# Designing a minibinder for an archaeal cyclophilin-like protein

An arginine on a target loop stands out at this binding site, which also includes leucines, a proline and neighbouring glycines. The target is a cyclophilin TM1367-like domain-containing protein from Archaea, and the design is a 94-residue minibinder.

Target sequence: MGVRFKDAIIESIKETDTKRLKLLKVSSKSDGATLTIELPEALSSRFNAKDHVDVVIDSKAIPKGEQARLYGEGTVFRRTETKGLEILGSLGGLRVVLGIAKPTSSQSKTFSSNTFYIVIT

Starting binder sequence: NKFRKFARKLKKKYPDKYDIYSGNIGVIKIIPKKSQRKKSKSPFYMILVVPDGNKINAYGSDKKGKELAELTVLISDPNFEKKVEEFIEKSFNQ

Predicted complex (target, then binder):
């Protein structure tokens, strides 16, 4: 089980109302997916708009995830499947939104447990 | 990891005062519980504690996200935990 976006793109890194928090937006055209993560400036500064990144999301801890630019443990608090898959979650208190237009069964099952792990390389 | 140990200590020490969020992403987010907010007239809504190299930054903000105060300490400071805890308590218990 898992979600893997190869060669996704950092679309933007935008300000939020909270001065020290940025909003990182990642998209994968080939996977029909978007990922938005609220990050403190110290973490978001590891990325630039137009960067090409790989995203891995798994229900289990990701081997060597600590070597990535971002590695986080998340909690799912809303799952919607009416028009594709939409996941609202939290990374240690920071907001995460994932959308997949045409999710595979394996991708959807990744979020059947309340816990997920995310790596952006 | 000193920072992860610090996060666990905070959660254990303040279970009735603060909602404390942390994980391997390496950030601690502190929000006072409703009961604690009723005891205080503090404008502080949230504190973020963020490691950055050899430093630890603590940022306090109001409900609208405006920064009200900040603290920077060295992680090598043997009193870094006490200084960050004092910042948290001072901020939320005015």
């Amino acid at each position: 089980m898992g979600v893997r976006f190869k060669d996704a793109i950092i679309e933007s890194i935008k300000e939020t109302d909270t001065k020290r928090l940025k909003l990182l937006k990642v998209s994968s055209k080939s996977d029909g997916a978007t990922l938005t993560i609220e990050l403190p400036e110290a973490l978001s500064s590891r990325f630039n708009a137009k960067d090409h990144v790989d995203v891995v999301i798994d229900s289990k801890a990701i081997p060597k995830g600590e070597q990535a630019r971002l590695y986080g443990e998340g909690t799912v608090f809303r799952r919607t499947e009416t028009k594709g898959l939409e996941i609202l979650g939290s990374l240690g208190g920071l907001r995460v939104v994932l959308g997949i237009a045409k999710p595979t069964s394996s991708q959807s099952k990744t979020f059947s447990s309340n816990t997920f792990y995310i790596v952006i390389t | 990891n000193k920072f992860r140990k610090f996060a666990r200590k905070l959660k254990k020490k303040y279970p009735d005062k603060y909602d404390i969020y942390s994980g391997n992403i390496g950030v601690i987010k502190i929000i006072p519980k409703k009961s604690q907010r009723k005891k205080s007239k503090s404008p502080f809504y949230m504190i973020l504690v963020v490691p950055d190299g050899n430093k630890i930054n603590a940022y306090g903000s109001d409900k609208k996200g405006k920064e009200l105060a900040e603290l920077t300490v060295l992680i090598s400071d043997p009193n870094f935990e006490k200084k960050v805890e004092e910042f948290i308590e001072k901020s939320f218990n005015q």

All structures and shifts in binding described here are computed predictions, and none has been checked by experiment. Each variant mutates the running best, which at first is the starting binder.

## Leucine in place of Glu70

Problem: What does leucine in place of Glu70, on binder strand 5, do?

Solution: The variant ranks about the same and is not kept. Glutamate forms a salt bridge with target Arg20, whereas leucine only grazes it, so this particular charge pair seems dispensable.

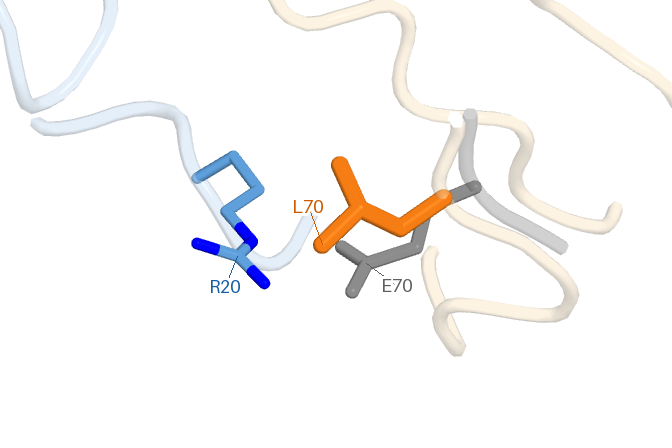
Leucine (orange) in place of Glu70 (gray), with target Arg20 (blue). Dashes in these pictures mark polar contacts in a single prediction; the description keeps to bonds found in a majority of the models.

## Glutamate in place of Lys64

Problem: Does glutamate in place of Lys64, in a binder loop, matter?

Solution: Predicted binding is essentially unchanged, and Lys64 stays. Either side chain only brushes target Asp17, probably too lightly for the charge reversal to count.

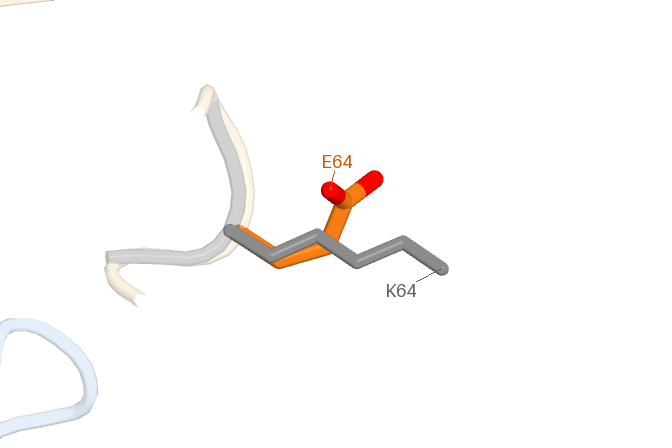
Glutamate in place of Lys64, with no target residue near enough to draw.

## Histidine in place of Lys64

Problem: How does histidine fare in place of the same lysine?

Solution: It ranks level with the running best, which stands. Histidine, like lysine, hardly reaches target Asp17, as expected of a peripheral position.

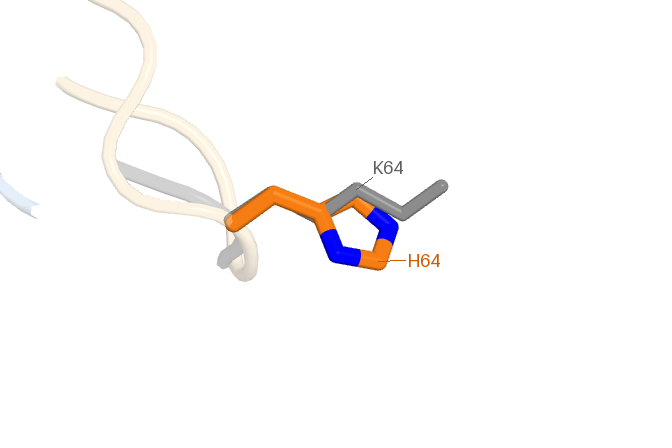
Histidine in place of Lys64, with no target residue close by.

## Aspartate in place of Val50

Problem: What follows from aspartate in place of Val50, on binder strand 3?

Solution: The variant is a far poorer predicted binder, so valine stays. Valine rests against target Pro40, while aspartate finds no lasting contact. Binder Ile25 and Leu48 also lose target Leu70 and Leu21, respectively, although binder Val27 gains target Leu94. A charge is probably costly in this nonpolar patch.

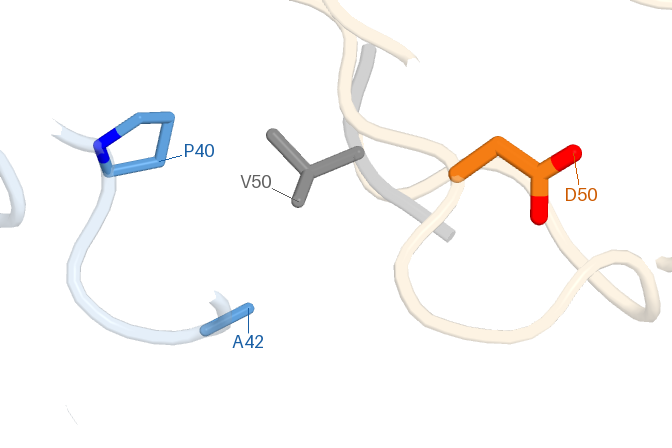
Aspartate in place of Val50, with target Pro40 and Ala42.

## Proline in place of Ser22

Problem: How does proline in place of Ser22, in a binder loop, rank?

Solution: It ranks worse and is dropped. Serine's faint contact with target Gly92 disappears, and binder Ile25 leaves target Leu70, although binder Asn24 gains a hydrogen bond to target Glu73. Proline's restricted backbone may reshape the loop.

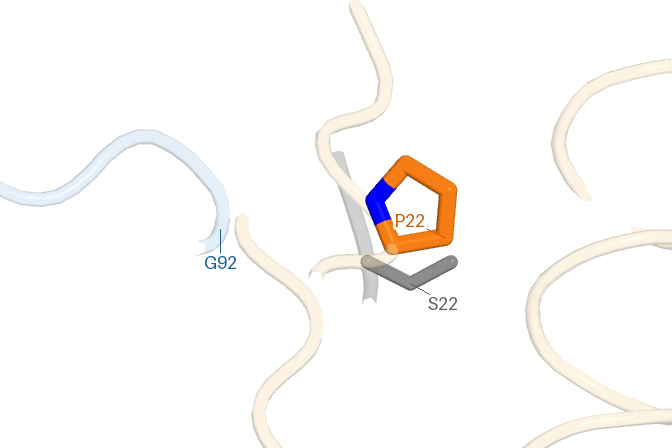
Proline in place of Ser22, with target Gly92.

## Phenylalanine in place of Asp52

Problem: What is the effect of phenylalanine in place of Asp52, in a binder loop?

Solution: The design is predicted to bind worse, and Asp52 remains. Both residues lie against target Ala42, and binder Val27 even picks up target Leu94. The contacts do not explain the decline.

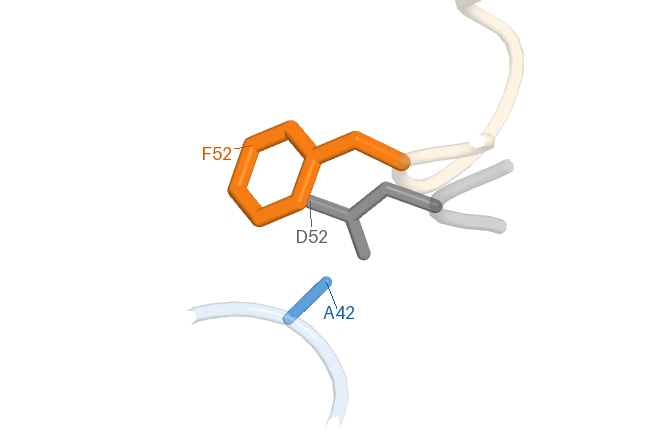
Phenylalanine in place of Asp52, with target Ala42.

## Leucine in place of Ser22

Problem: What happens with leucine in place of the binder's loop residue Ser22?

Solution: This variant ranks worse, so serine is retained. Leucine skims target Gly92 just as serine does, but binder Asn24 loses its hydrogen bond to the backbone of target Glu73. Together with the proline result, this suggests that a small polar residue suits the loop's shape.

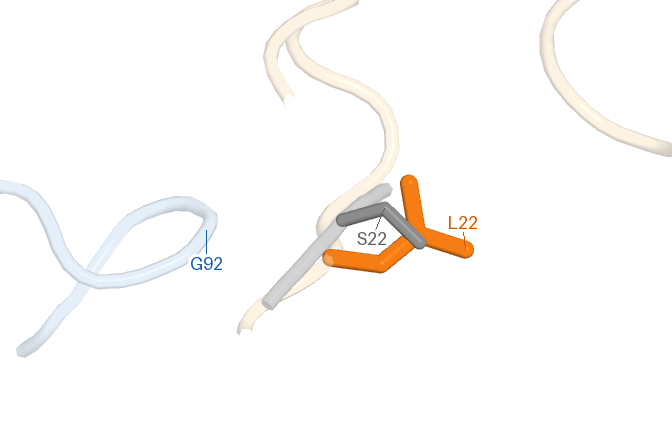
Leucine in place of Ser22, with target Gly92.

## Tyrosine in place of Glu67

Problem: Where does tyrosine in place of Glu67, in a binder loop, leave the design?

Solution: It ranks far worse and is discarded. Glutamate forms a salt bridge with target Arg20, and with tyrosine the model finds no reliable binding arrangement. Loss of the negative charge is a plausible cause, though the ring's bulk may contribute.

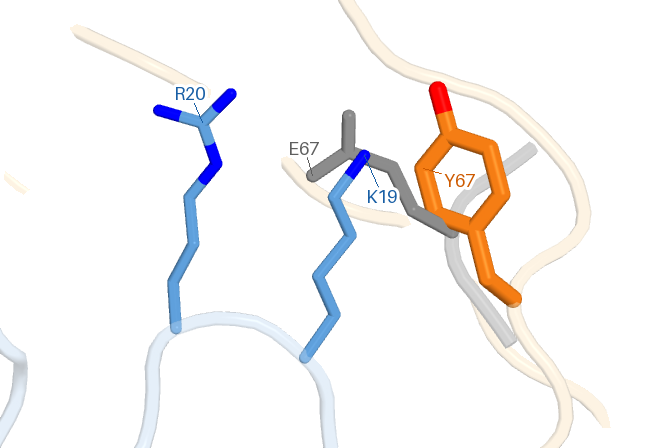
Tyrosine in place of Glu67, with target Lys19 and Arg20.

## Aspartate in place of Tyr21

Problem: How does aspartate in place of Tyr21, on binder strand 1, compare?

Solution: It is predicted to bind far worse, and tyrosine stays. Both side chains meet target Gly93, but binder Asn24 loses its hydrogen bond to the target's Glu73 backbone, while binder Val27 gains target Leu94. Glycine leaves its backbone exposed, and a broad ring probably covers that surface better than a short, charged group.

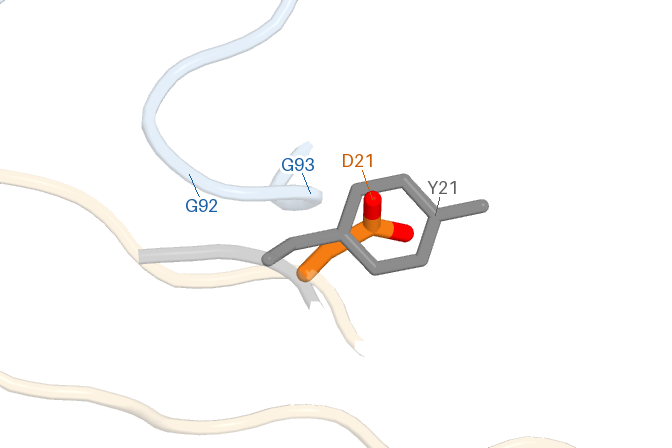
Aspartate in place of Tyr21, with target Gly92 and Gly93.

## Leucine in place of Asn24

Problem: What comes of leucine in place of Asn24, in a binder loop?

Solution: The variant ranks better and becomes the running best. Asparagine lies against target Gly72 and Glu73 and hydrogen-bonds to the latter's backbone. Leucine gives up that bond, keeps both neighbours and also reaches target Tyr71 and Tyr117. Nonpolar contact with these tyrosines probably outweighs the lost bond.

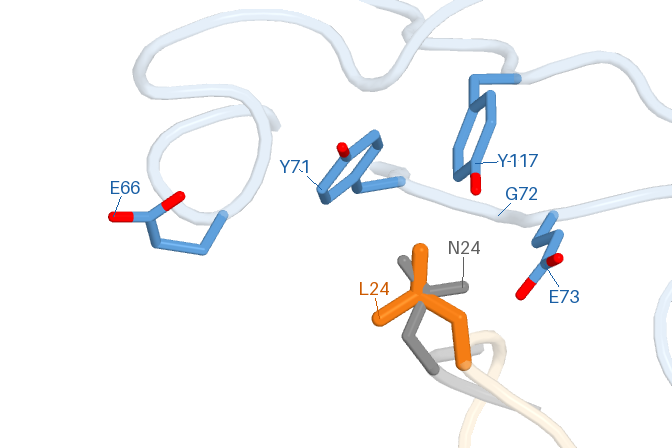
Leucine in place of Asn24, with target Glu66, Tyr71, Gly72, Glu73 and Tyr117.

## Phenylalanine in place of Asn57

Problem: With Leu24 carried forward, what does phenylalanine in place of Asn57, on binder strand 4, do?

Solution: The result is a far poorer predicted binder, so Asn57 remains. Neither residue holds a stable contact with the target, which leaves the drop unexplained.

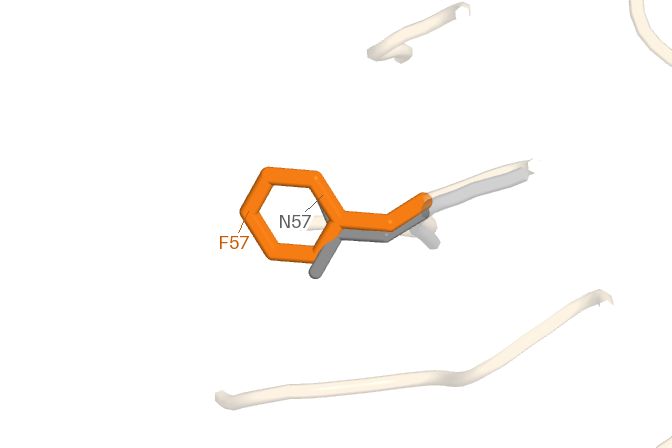
Phenylalanine in place of Asn57, with no target residue near enough to draw.

## Aspartate in place of Glu70

Problem: Does aspartate in place of Glu70, on binder strand 5, shift the ranking?

Solution: The ranking is about the same, and the running best keeps glutamate. The shorter acid loses the salt bridge to target Arg20 and has no persistent partner. As with leucine here, losing that bridge appears to cost little.

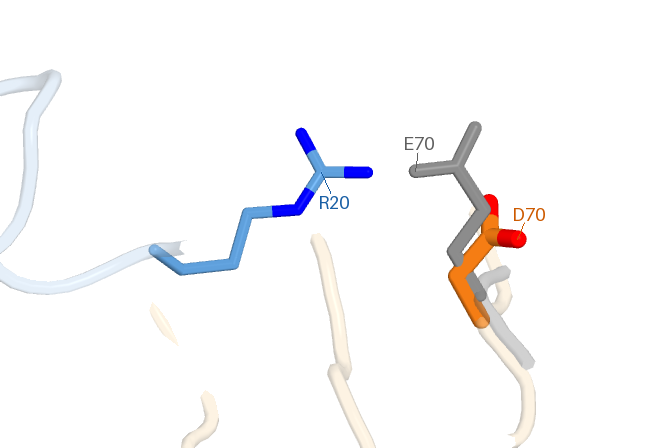
Aspartate in place of Glu70, with target Arg20.

## Methionine in place of Lys29

Problem: How does the design respond to methionine in place of Lys29, on binder strand 2?

Solution: It ranks far worse, and lysine is kept. Lysine both leans on target Gly93 and hydrogen-bonds to its backbone. Methionine preserves the packing but has no amino group to donate the bond. That loss is the likely cause, and a new contact between binder Tyr21 and target Gly92 does not compensate.

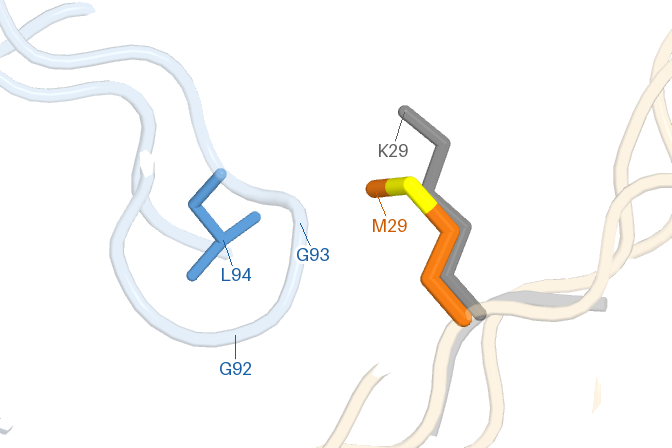
Methionine in place of Lys29, with target Gly92, Gly93 and Leu94.

## Asparagine in place of Pro51

Problem: What results from asparagine in place of Pro51, on binder strand 3?

Solution: This is a better predicted binder and the new running best. Proline only grazes target Ala42, and asparagine has no steady partner, but contacts shift elsewhere. Binder Arg4 regains the salt bridge to target Glu66 seen at the start, binder Tyr21 settles against target Gly92, and binder Gly23 forms a backbone-to-backbone hydrogen bond with target Glu73. Meanwhile, binder Leu24 leaves target Tyr71, Gly72 and Glu73. Removing proline may relax the strand and let the binder seat itself differently.

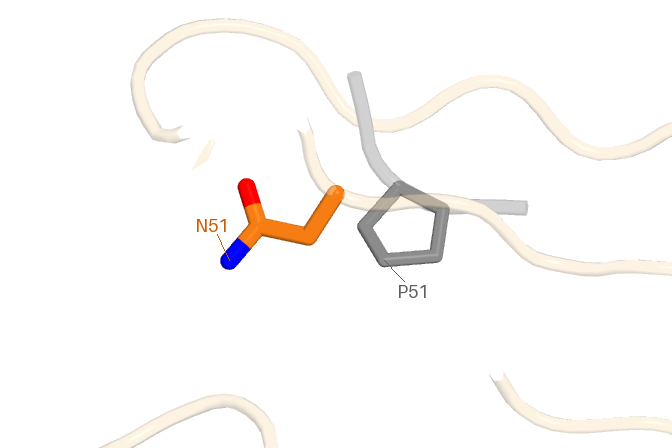
Asparagine in place of Pro51, with no target residue close by.

## Glutamate in place of Tyr59

Problem: With Leu24 and Asn51 carried forward, how does glutamate in place of Tyr59, on binder strand 4, fare?

Solution: It is predicted to bind worse and is set aside. Glutamate lies against target Arg20 as tyrosine does, without gaining a salt bridge, and binder Glu67 loses its packing against target Lys19. An aromatic ring may support the arginine better than another acid does.

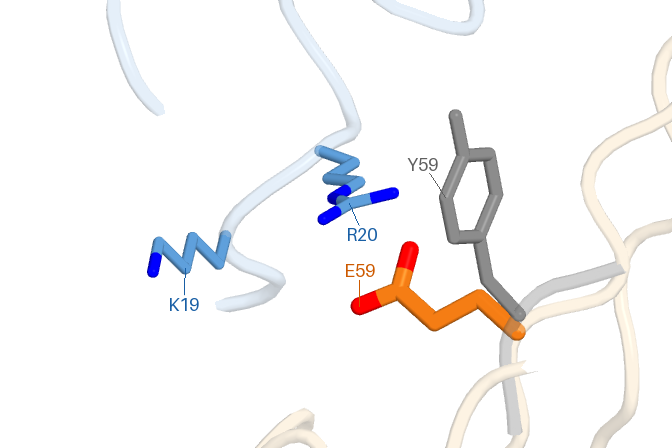
Glutamate in place of Tyr59, with target Lys19 and Arg20.

## Aspartate in place of Glu67

Problem: What does aspartate in place of the binder's loop residue Glu67 change?

Solution: The variant ranks on a par with the running best and is not adopted. Aspartate keeps glutamate's contact with target Lys19 and its salt bridge to target Arg20, and also packs against that arginine. Set beside the tyrosine result, this suggests that charge matters more here than length.

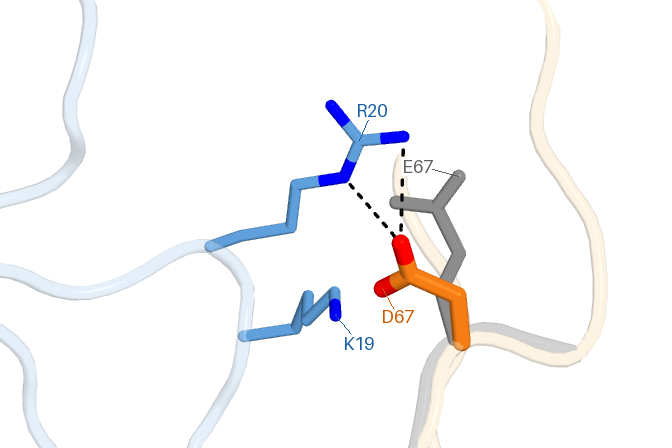
Aspartate in place of Glu67, with target Lys19 and Arg20.

## What this target wants from a binder

The overall best design carries leucine in place of Asn24 and asparagine in place of Pro51. It ranks far better than the start, and its interface is predicted with confidence.

Final binder sequence: NKFRKFARKLKKKYPDKYDIYSGLIGVIKIIPKKSQRKKSKSPFYMILVVNDGNKINAYGSDKKGKELAELTVLISDPNFEKKVEEFIEKSFNQ

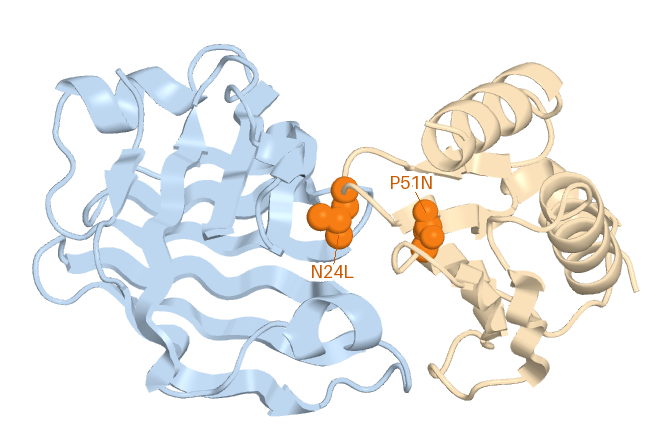
The final complex, with the target pale blue, the binder pale orange and binder Leu24 and Asn51 as orange spheres.

Around target Arg20, the predictions favor an acid at binder position 67 and tyrosine at 59, while positions 64 and 70 tolerate the replacements tried. At target Gly92 and Gly93, they favor the broad ring of binder Tyr21 and a hydrogen-bond donor such as binder Lys29.

The target's nonpolar surface is predicted to prefer nonpolar partners. In the final model, binder Val27 and Val50 cover target Pro40, binder Leu48 meets target Leu21, and binder Leu24 sits against target Leu43, Leu70 and Leu91. On either side of that leucine, binder Gly23 and Ile25 make backbone hydrogen bonds with target Glu73 and Tyr71, respectively. Asparagine is favored over proline at binder position 51, apparently for indirect reasons.

In the binder, the predictions argue against acids at positions 21, 50 and 59, methionine at 29, proline or leucine at 22, and the aromatic replacements tried at 52, 57 and 67.